Some binding sites give a binder one dominant feature to work with, such as a greasy pocket or a charged groove. This one, on a thioredoxin family protein from Actinomycetes, mixes both. Acidic side chains sit close to a small patch of aliphatic ones, and backbone groups in between are open to hydrogen bonds. A binder must answer the charges without burying polar groups where the surface is oily.

The binder is an antibody Fv, with a heavy chain (HC) and a light chain (LC). Structures and outcomes alike are computed by a structure prediction model, and no experiment has confirmed any of them.

Target sequence: MRVELLYFDGCPSWREAESRLIVALGRACGTSTVERVCVTDEAHAATLEFPGSPTFRVDGADLFPAADAVAGLSCRLYRTPEGLSGAPTVAQLVEALAGR

Starting antibody, HC then LC: VH: EVKLVESGGGLVKPGGSLKLSCAASGFTFSSYWMSWVRQSPEKRLEWVAEVRTGRNRKYYPDTVTGRFTISRDNAKNILYLEMSSLRSEDTAMYYCTRSKTFASSGLALDYWGQGTLVTVSA VL: DILLTQSPASLSASVGETVTITCRASENIKKLLAWYQQKQGKSPQLLVYNADSLEEGVPSRFSGSGSDTQFSLKINTLQPEDFGTYYCQHRYGHSLTFGGGTKLEIK

Folding the sequences together gives this model.
């Protein structure tokens, strides 16, 4: 299982998202490495079909797929129990990892 | 074992049409971006079509736009390339290729078929 | 469009030698570059992705390096099976671009 965190430095939520992802991987999968992929410009975002920062991929598949996602160098929002946020909760990440 | 087998090449006159097929096996076809890459008699490689996953996102270089159509049948694991208004410069070996899925790979083309030859000649 | 310029176009070398071939991009492509080997009469095969990552099953005598605009493929201690043509390739936006190739021939 290969886990990637795709991010854009202009969207600061990726640091908290990484921390939450590490915790969620520990709970759901035991241990795993997280590979960071920094998306640096719009062409890079287009190449990767990057829907915004942060994005979580396992074996190349988005953990939170959206049918209408548009590639772009932008911040991504997640619906959480607390409202819209720049990162999913640990519980949401655990559930997404288990449901795969 | 990943396997890609092209077919449908042949001799065709300028202005003609041809449809290539690529039978895929040994992997979850619907999860991978698929491309056609051609190699000219001068051994130059040129990408000519890509179909991504999801909602039929398809991309072409200007050299073939409007003349070539890529498509996929995920139920049968077949990739297609429909070519029309063929020209002598379309003469090439046509390869079916698969992209890696992870972003850190730069989505490199990790498997290539044996190719099918298209010759466009009067 | 991004242009990839490979050099040299051809190269003669003996078994046991170490060779380096290069690929220059007209724009900064970060590390989004792959190397392919095509043996005579065969289809291309992936050797290196993301500039310096070796594909599974590729011998460790192959190594890729570089970033931004300058990239190299090094082959240490050439073997008889290493002769053929080598291509670099990049993705940019929705496009894929190949270099012109480097033919490696036995001396």
């Amino acid at each position: 299982m290969r886990v990637e965190l795709l991010y854009f430095d202009g969207c600061p939520s990726w640091r908290e998202a990484e921390s939450r992802l590490i915790v969620a991987l520990g709970r759901a999968c035991g241990t795993s490495t997280v590979e960071r992929v920094c998306v640096t410009d719009e062409a890079h975002a287009a190449t990767l079909e990057f829907p915004g920062s942060p994005t979580f991929r396992v074996d190349g598949a988005d953990l939170f797929p959206a049918a209408d996602a548009v590639a772009g160098l932008s911040c991504r929002l997640y619906r959480t129990p607390e409202g819209l946020s720049g990162a999913p909760t640990v519980a949401q990440l655990v559930e997404a990892l288990a449901g795969r | 074992e990943v396997k890609l087998v092209e077919s449908g090449g042949g001799l065709v006159k300028p202005g003609g049409s041809l449809k290539l097929s690529c039978a895929a096996s040994g992997f979850t076809f619907s999860s991978y971006w698929m491309s056609w890459v051609r190699q000219s008699p001068e051994k130059r490689l040129e990408w000519v079509a890509e179909v991504r996953t999801g909602r039929n996102r398809k991309y072409y270089p200007d050299t073939v736009t409007g003349r070539f159509t890529i498509s996929r049948d995920n139920a049968k694991n077949i990739l297609y390339l429909e070519m029309s208004s063929l020209r002598s410069e379309d003469t090439a070996m046509y390869y079916c290729t698969r992209s890696k899925t992870f972003a850190s790979s730069g989505l490199a083309l990790d498997y290539w078929g044996q190719g099918t030859l298209v010759t466009v000649s009067a | 469009d991004i242009l990839l310029t490979q050099s040299p176009a051809s190269l003669s070398a003996s078994v046991g030698e170490t060779v380096t071939i290069t690929c220059r991009a007209s724009e900064n492509i970060k590390k989004l570059l792959a190397w392919y080997q095509q043996k005579q009469g065969k289809s291309p095969q992936l050797l290196v992705y993301n500039a310096d990552s070796l594909e599974e099953g590729v011998p460790s005598r192959f190594s890729g390096s570089g970033s931004d605009t300058q990239f190299s493929l090094k082959i240490n201690t050439l073997q008889p099976e290493d002769f053929g043509t080598y291509y670099c390739q990049h993705r940019y936006g929705h496009s894929l671009t190949f270099g012109g190739g480097t033919k490696l021939e036995i001396k």

Residues are numbered sequentially along each chain. In the starting model, HC R52 and R57 form salt bridges with target E49, while HC A103 sits against target L6, V37 and L48. On the other side, LC K30 pairs with target D41, and LC R91 lies against target T47. Each variant below changes the current lead, which at first is this antibody.

## HC R57→Y + LC R91→Q

This variant replaces an arginine in CDR-H2 and another in CDR-L3. The modelled interaction gets much weaker, and the lead stays as it was. Before the change, HC R57 forms a salt bridge with target E49 and LC R91 rests on target T47. Afterwards the model finds no reliable placement, so the new contacts can't be read. Both mutations remove a positive charge, which may matter beside an acidic surface, but the pair doesn't show which one does the harm.

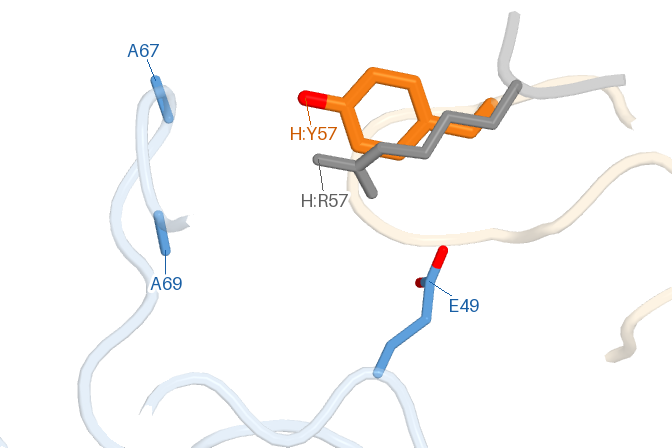
HC R57→Y, with the old side chain in gray, the new one in orange, and target residues E49, A67 and A69 in blue. In every panel, a dashed line is a polar contact in that particular model; the description keeps to bonds found in a majority of the models.

## HC L107→I

Leucine and isoleucine are the same size and equally greasy, differing only in where the side chain branches. Here, in CDR-H3, the swap leaves the modelled interaction essentially unchanged, and the lead keeps its leucine. Both side chains lie against target L48, so this contact probably depends more on oily bulk than on exact shape.

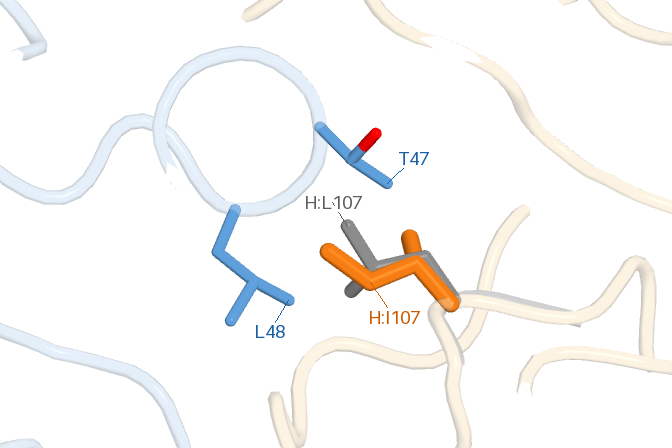
HC L107→I beside target residues T47 and L48.

## HC R55→E + HC A103→G

One mutation reverses a charge in CDR-H2, and the other trims CDR-H3 by a methyl group. The predicted interaction becomes much weaker, so neither is kept. In the lead, HC R55 only grazes target A67. HC A103 does more: its backbone hydrogen-bonds to target E4, and its methyl group nestles among L6, V37 and L48. The variant has no trustworthy pose. Losing that methyl could cost oily contact, and the new glutamate could suit an acidic target poorly, but the two effects can't be separated.

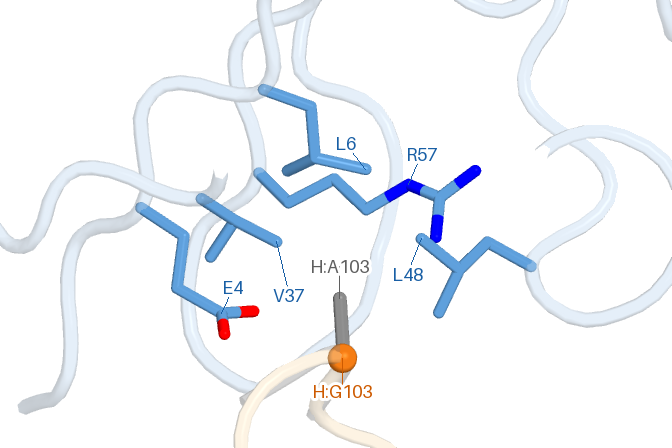
HC A103→G near target residues E4, L6, V37, L48 and R57.

## HC A103→K

Now the same alanine changes alone, to a long, charged lysine. The modelled interaction gets much weaker, and A103 stays. The model no longer places the antibody with confidence, so what the lysine would touch is unknown. The likely problem is size and charge, since the alanine it replaces sits against three aliphatic target residues.

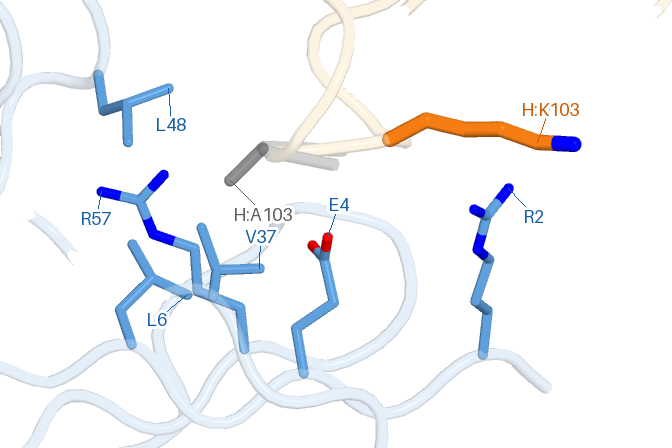
HC A103→K laid onto the earlier design's pose, with target residues R2, E4, L6, V37, L48 and R57.

## LC Y49→D + LC R91→S

LC Y49 is a framework residue that makes only marginal contact with target R2, while LC R91 in CDR-L3 lies against target T47. With both replaced, the predicted interaction is much weaker and the lead is unchanged. No dependable pose emerges. Since the two mutations come together, the loss can't be assigned to either.

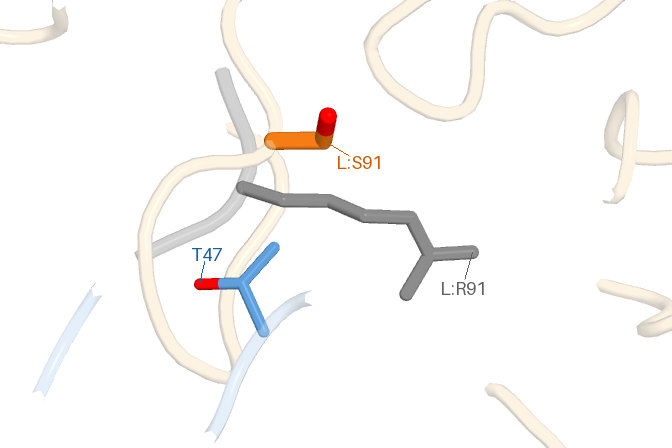
LC R91→S beside target residue T47.

## LC R91→E

This mutation keeps a fairly long side chain at LC 91 but turns its charge from positive to negative. The result is a much weaker modelled interaction, and R91 remains. The arginine's contact with target T47 has no readable replacement, because the pose is again unreliable. A negative charge is probably a poor fit for a surface this rich in acids.

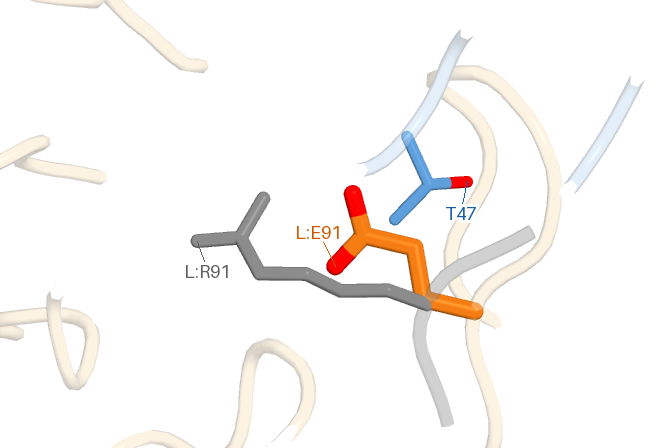
LC R91→E beside target residue T47.

## HC W33→Y

In CDR-H1, a tryptophan gives way to a smaller aromatic residue that carries a hydroxyl. The modelled interaction gets stronger, and Y33 joins the lead. W33 lies against target E49, whereas Y33 hydrogen-bonds to it. Nearby, the side chain of HC R52 gains a hydrogen bond to the backbone of target T47, and HC L107 now touches T47 too. The tyrosine's hydroxyl is a plausible reason, as it offers the acid a polar partner.

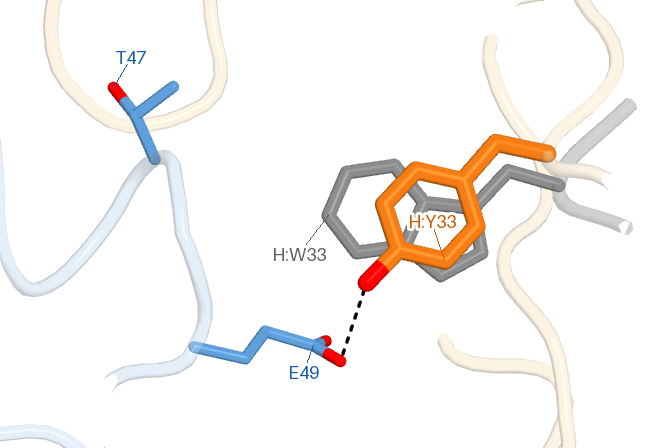
HC W33→Y near target residues T47 and E49.

## LC R91→S

Serine returns to LC 91, this time alone and on the new lead. The predicted interaction is much weaker, so R91 stays. Serine keeps only a faint contact with target T47, probably because it is so short. Elsewhere, HC L107 loses target L48 and LC L32 loses target H44. New hydrogen bonds appear, from HC R52 to the backbone of target A46 and from LC Y92 to target D41, yet they don't make up the difference.

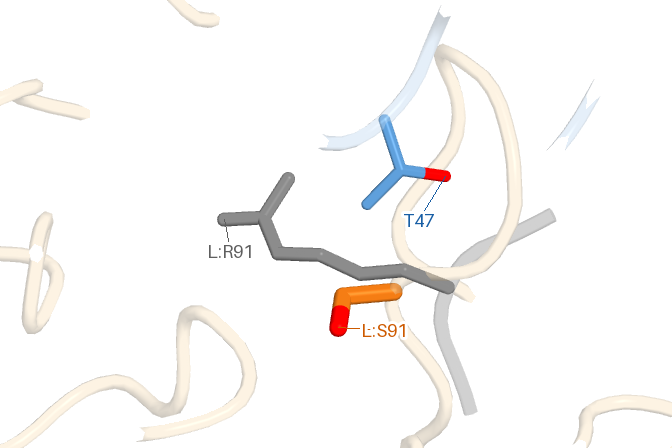
LC R91→S alone, beside target residue T47.

## HC L109→I

HC L109 is in CDR-H3 but has no steady contact with the target, and neither does the isoleucine that replaces it. Even so, the modelled interaction gets stronger, and I109 is carried forward. The changes are all elsewhere: HC Y33 now hydrogen-bonds to the backbone of target T47, and HC R52 does the same with A46. Against that, HC R57 and LC K30 lose their salt bridges with target E49 and D41. This mixed picture doesn't explain the gain.

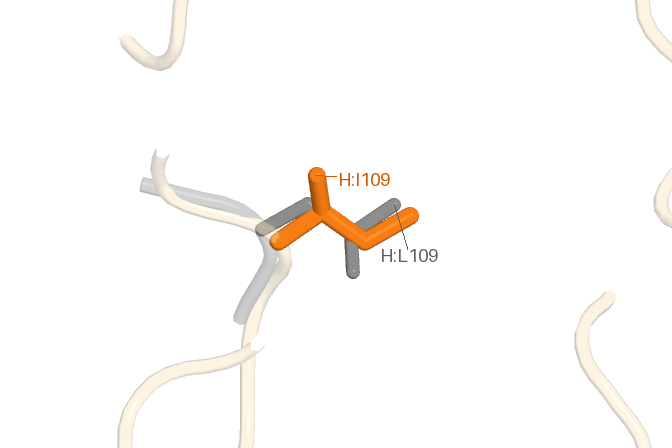
HC L109→I, with no target residue close enough to be drawn.

## HC A103→N

Asparagine is modestly larger than alanine, and polar. At HC 103 it makes the modelled interaction weaker, so the alanine stays. The backbone hydrogen bond to target E4 survives, and the new side chain adds hydrogen bonds to target E4 and R57. The salt bridges from HC R57 and LC K30 also return. What goes missing is the contact with target V37, along with the hydrogen bonds from HC Y33 and R52 to the target's backbone. A polar group in an oily spot is a likely cost here.

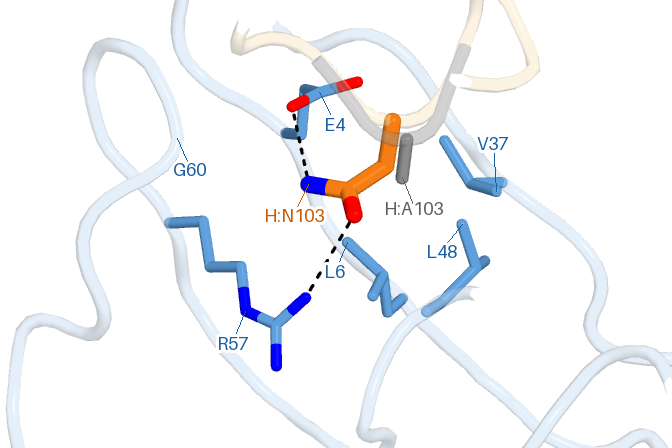
HC A103→N near target residues E4, L6, V37, L48, R57 and G60.

## LC R91→I

Isoleucine gives LC 91 a greasy, uncharged side chain. The predicted interaction falls sharply, and the arginine is kept. The isoleucine's backbone hydrogen-bonds to target T47, but the side-chain contact there is gone, as are the backbone hydrogen bond between LC G93 and T47 and HC R52's contact with T47. LC K30 regains its salt bridge with target D41, without rescuing the variant. Arginine's length and positive charge together are a reasonable explanation, since isoleucine has neither.

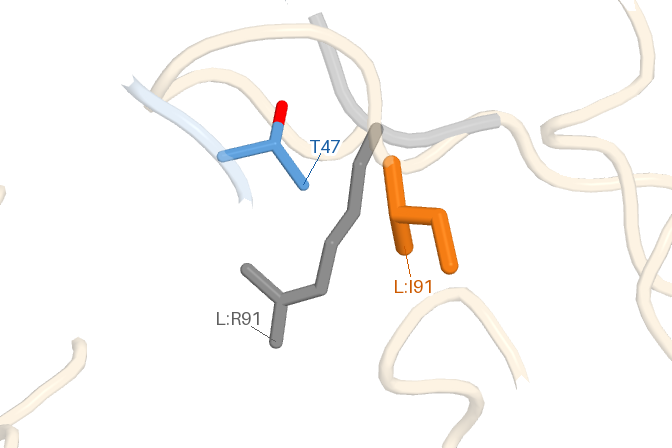
LC R91→I beside target residue T47.

## HC F102→L

This mutation trades an aromatic ring in CDR-H3 for a smaller aliphatic side chain. The modelled interaction gets stronger, and L102 enters the lead. Both residues touch the same three target residues, R2, E4 and D59, so the local contacts don't explain the gain. Farther away, HC R57 recovers its salt bridge with target E49, while HC Y33 and R52 lose hydrogen bonds to the target's backbone.

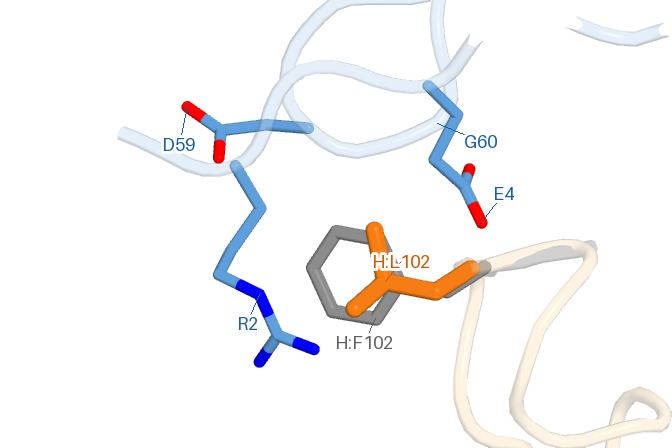
HC F102→L near target residues R2, E4, D59 and G60.

## HC R55→S + LC L32→R

One mutation removes an arginine from CDR-H2, and the other adds one to CDR-L1. Together they make the modelled interaction stronger, and both are carried forward. HC R55 had touched target A67 and hydrogen-bonded to its backbone, but S55 has no steady contact. LC L32 had only rested on target H44. R32 keeps that contact and adds a salt bridge with target D41 and hydrogen bonds to T40 and H44. A positive charge facing an acid makes R32 the likelier contributor, though the pair doesn't prove it.

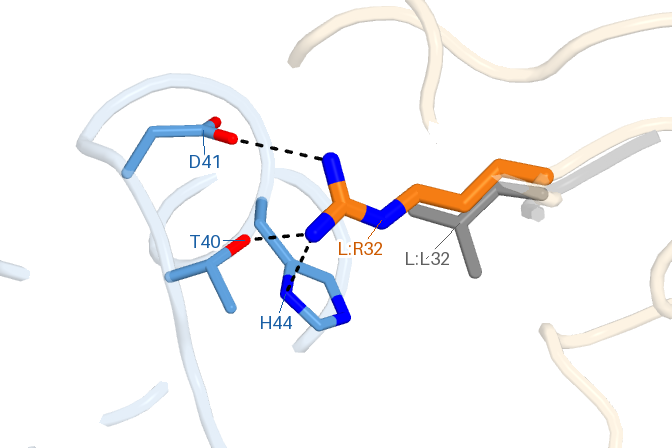
LC L32→R near target residues T40, D41 and H44.

## HC R57→L + LC R32→S

Two arginines are replaced at once, one of them the newcomer at LC 32. The predicted interaction gets weaker, and both arginines stay. HC L57 scarcely meets target E49, and LC S32 has no steady contact. HC Y59 also loses its hydrogen bond to E49. LC K30 partly steps in, with a salt bridge to target D41. Losing two positive charges that face acids fits the decline, but their shares remain unknown.

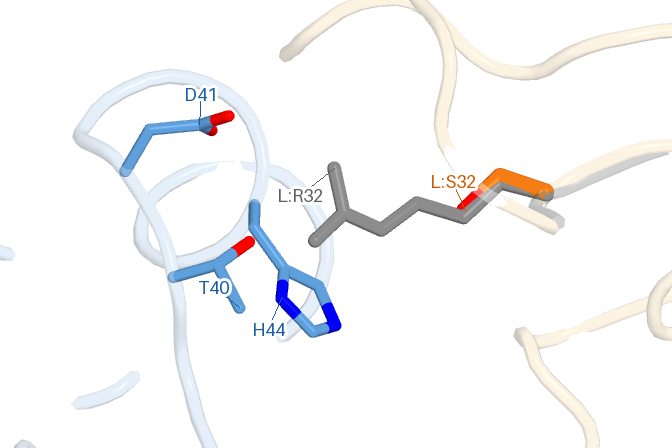
LC R32→S near target residues T40, D41 and H44.

## HC S104→D

A small, neutral serine in CDR-H3 becomes a negatively charged aspartate. The modelled interaction gets weaker, so S104 stays. The backbone hydrogen bond to target E4 holds, but the serine side chain's hydrogen bonds to E4 and E35 disappear. The aspartate instead sits near E35 with the same charge, and repulsion is the natural suspect.

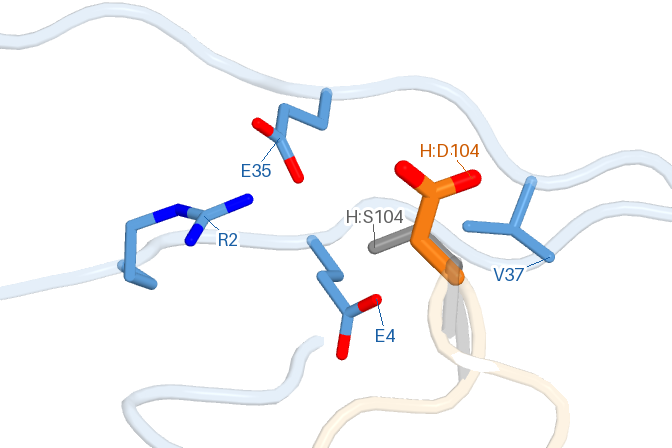
HC S104→D near target residues R2, E4, E35 and V37.

## The final lead

The best design overall carries HC W33→Y, R55→S, F102→L and L109→I, plus LC L32→R. Its modelled interaction is much stronger than the starting antibody's, although whether it really binds is unknown.

Final design, HC then LC: VH: EVKLVESGGGLVKPGGSLKLSCAASGFTFSSYYMSWVRQSPEKRLEWVAEVRTGSNRKYYPDTVTGRFTISRDNAKNILYLEMSSLRSEDTAMYYCTRSKTLASSGLAIDYWGQGTLVTVSA VL: DILLTQSPASLSASVGETVTITCRASENIKKRLAWYQQKQGKSPQLLVYNADSLEEGVPSRFSGSGSDTQFSLKINTLQPEDFGTYYCQHRYGHSLTFGGGTKLEIK

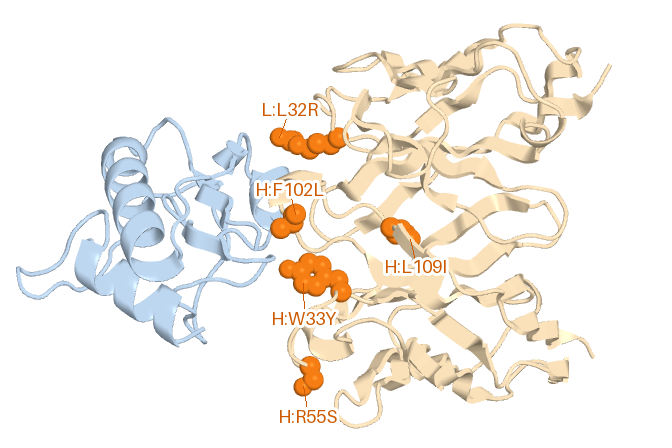
The whole final complex, with the target in pale blue, the binder in pale orange, and the side chains that differ from the start as orange spheres.

## What this target wants from a binder

The predictions favor positive charge where the target is acidic. HC R52 and R57 both form salt bridges with target E49 in the final model, and LC R32 does so with D41. Replacing R57 always coincided with a weaker result, but only ever alongside a second mutation, so its own share is uncertain. The same doubt applies to R32.

LC 91 gives a firmer lesson. Serine, glutamate and isoleucine each did much worse there alone, so a long, positive arginine beside target T47 is favored. Lysine is untested.

HC 103 favors a small, nonpolar residue against target L6, V37 and L48. Lysine and asparagine both weakened the prediction on their own, while glycine was tried only in a pair. Next door, HC 104 favors a small, neutral side chain that can hydrogen-bond to E4 and E35, and a negative charge is best avoided. HC 107 needs aliphatic bulk, and leucine or isoleucine serves about equally well.

Tyrosine at HC 33, leucine at HC 102 and isoleucine at HC 109 are also favored, but with less insight into why. Y33 is not among the main contacts of the final model, L102 touches the same residues as the phenylalanine before it, and I109 touches none.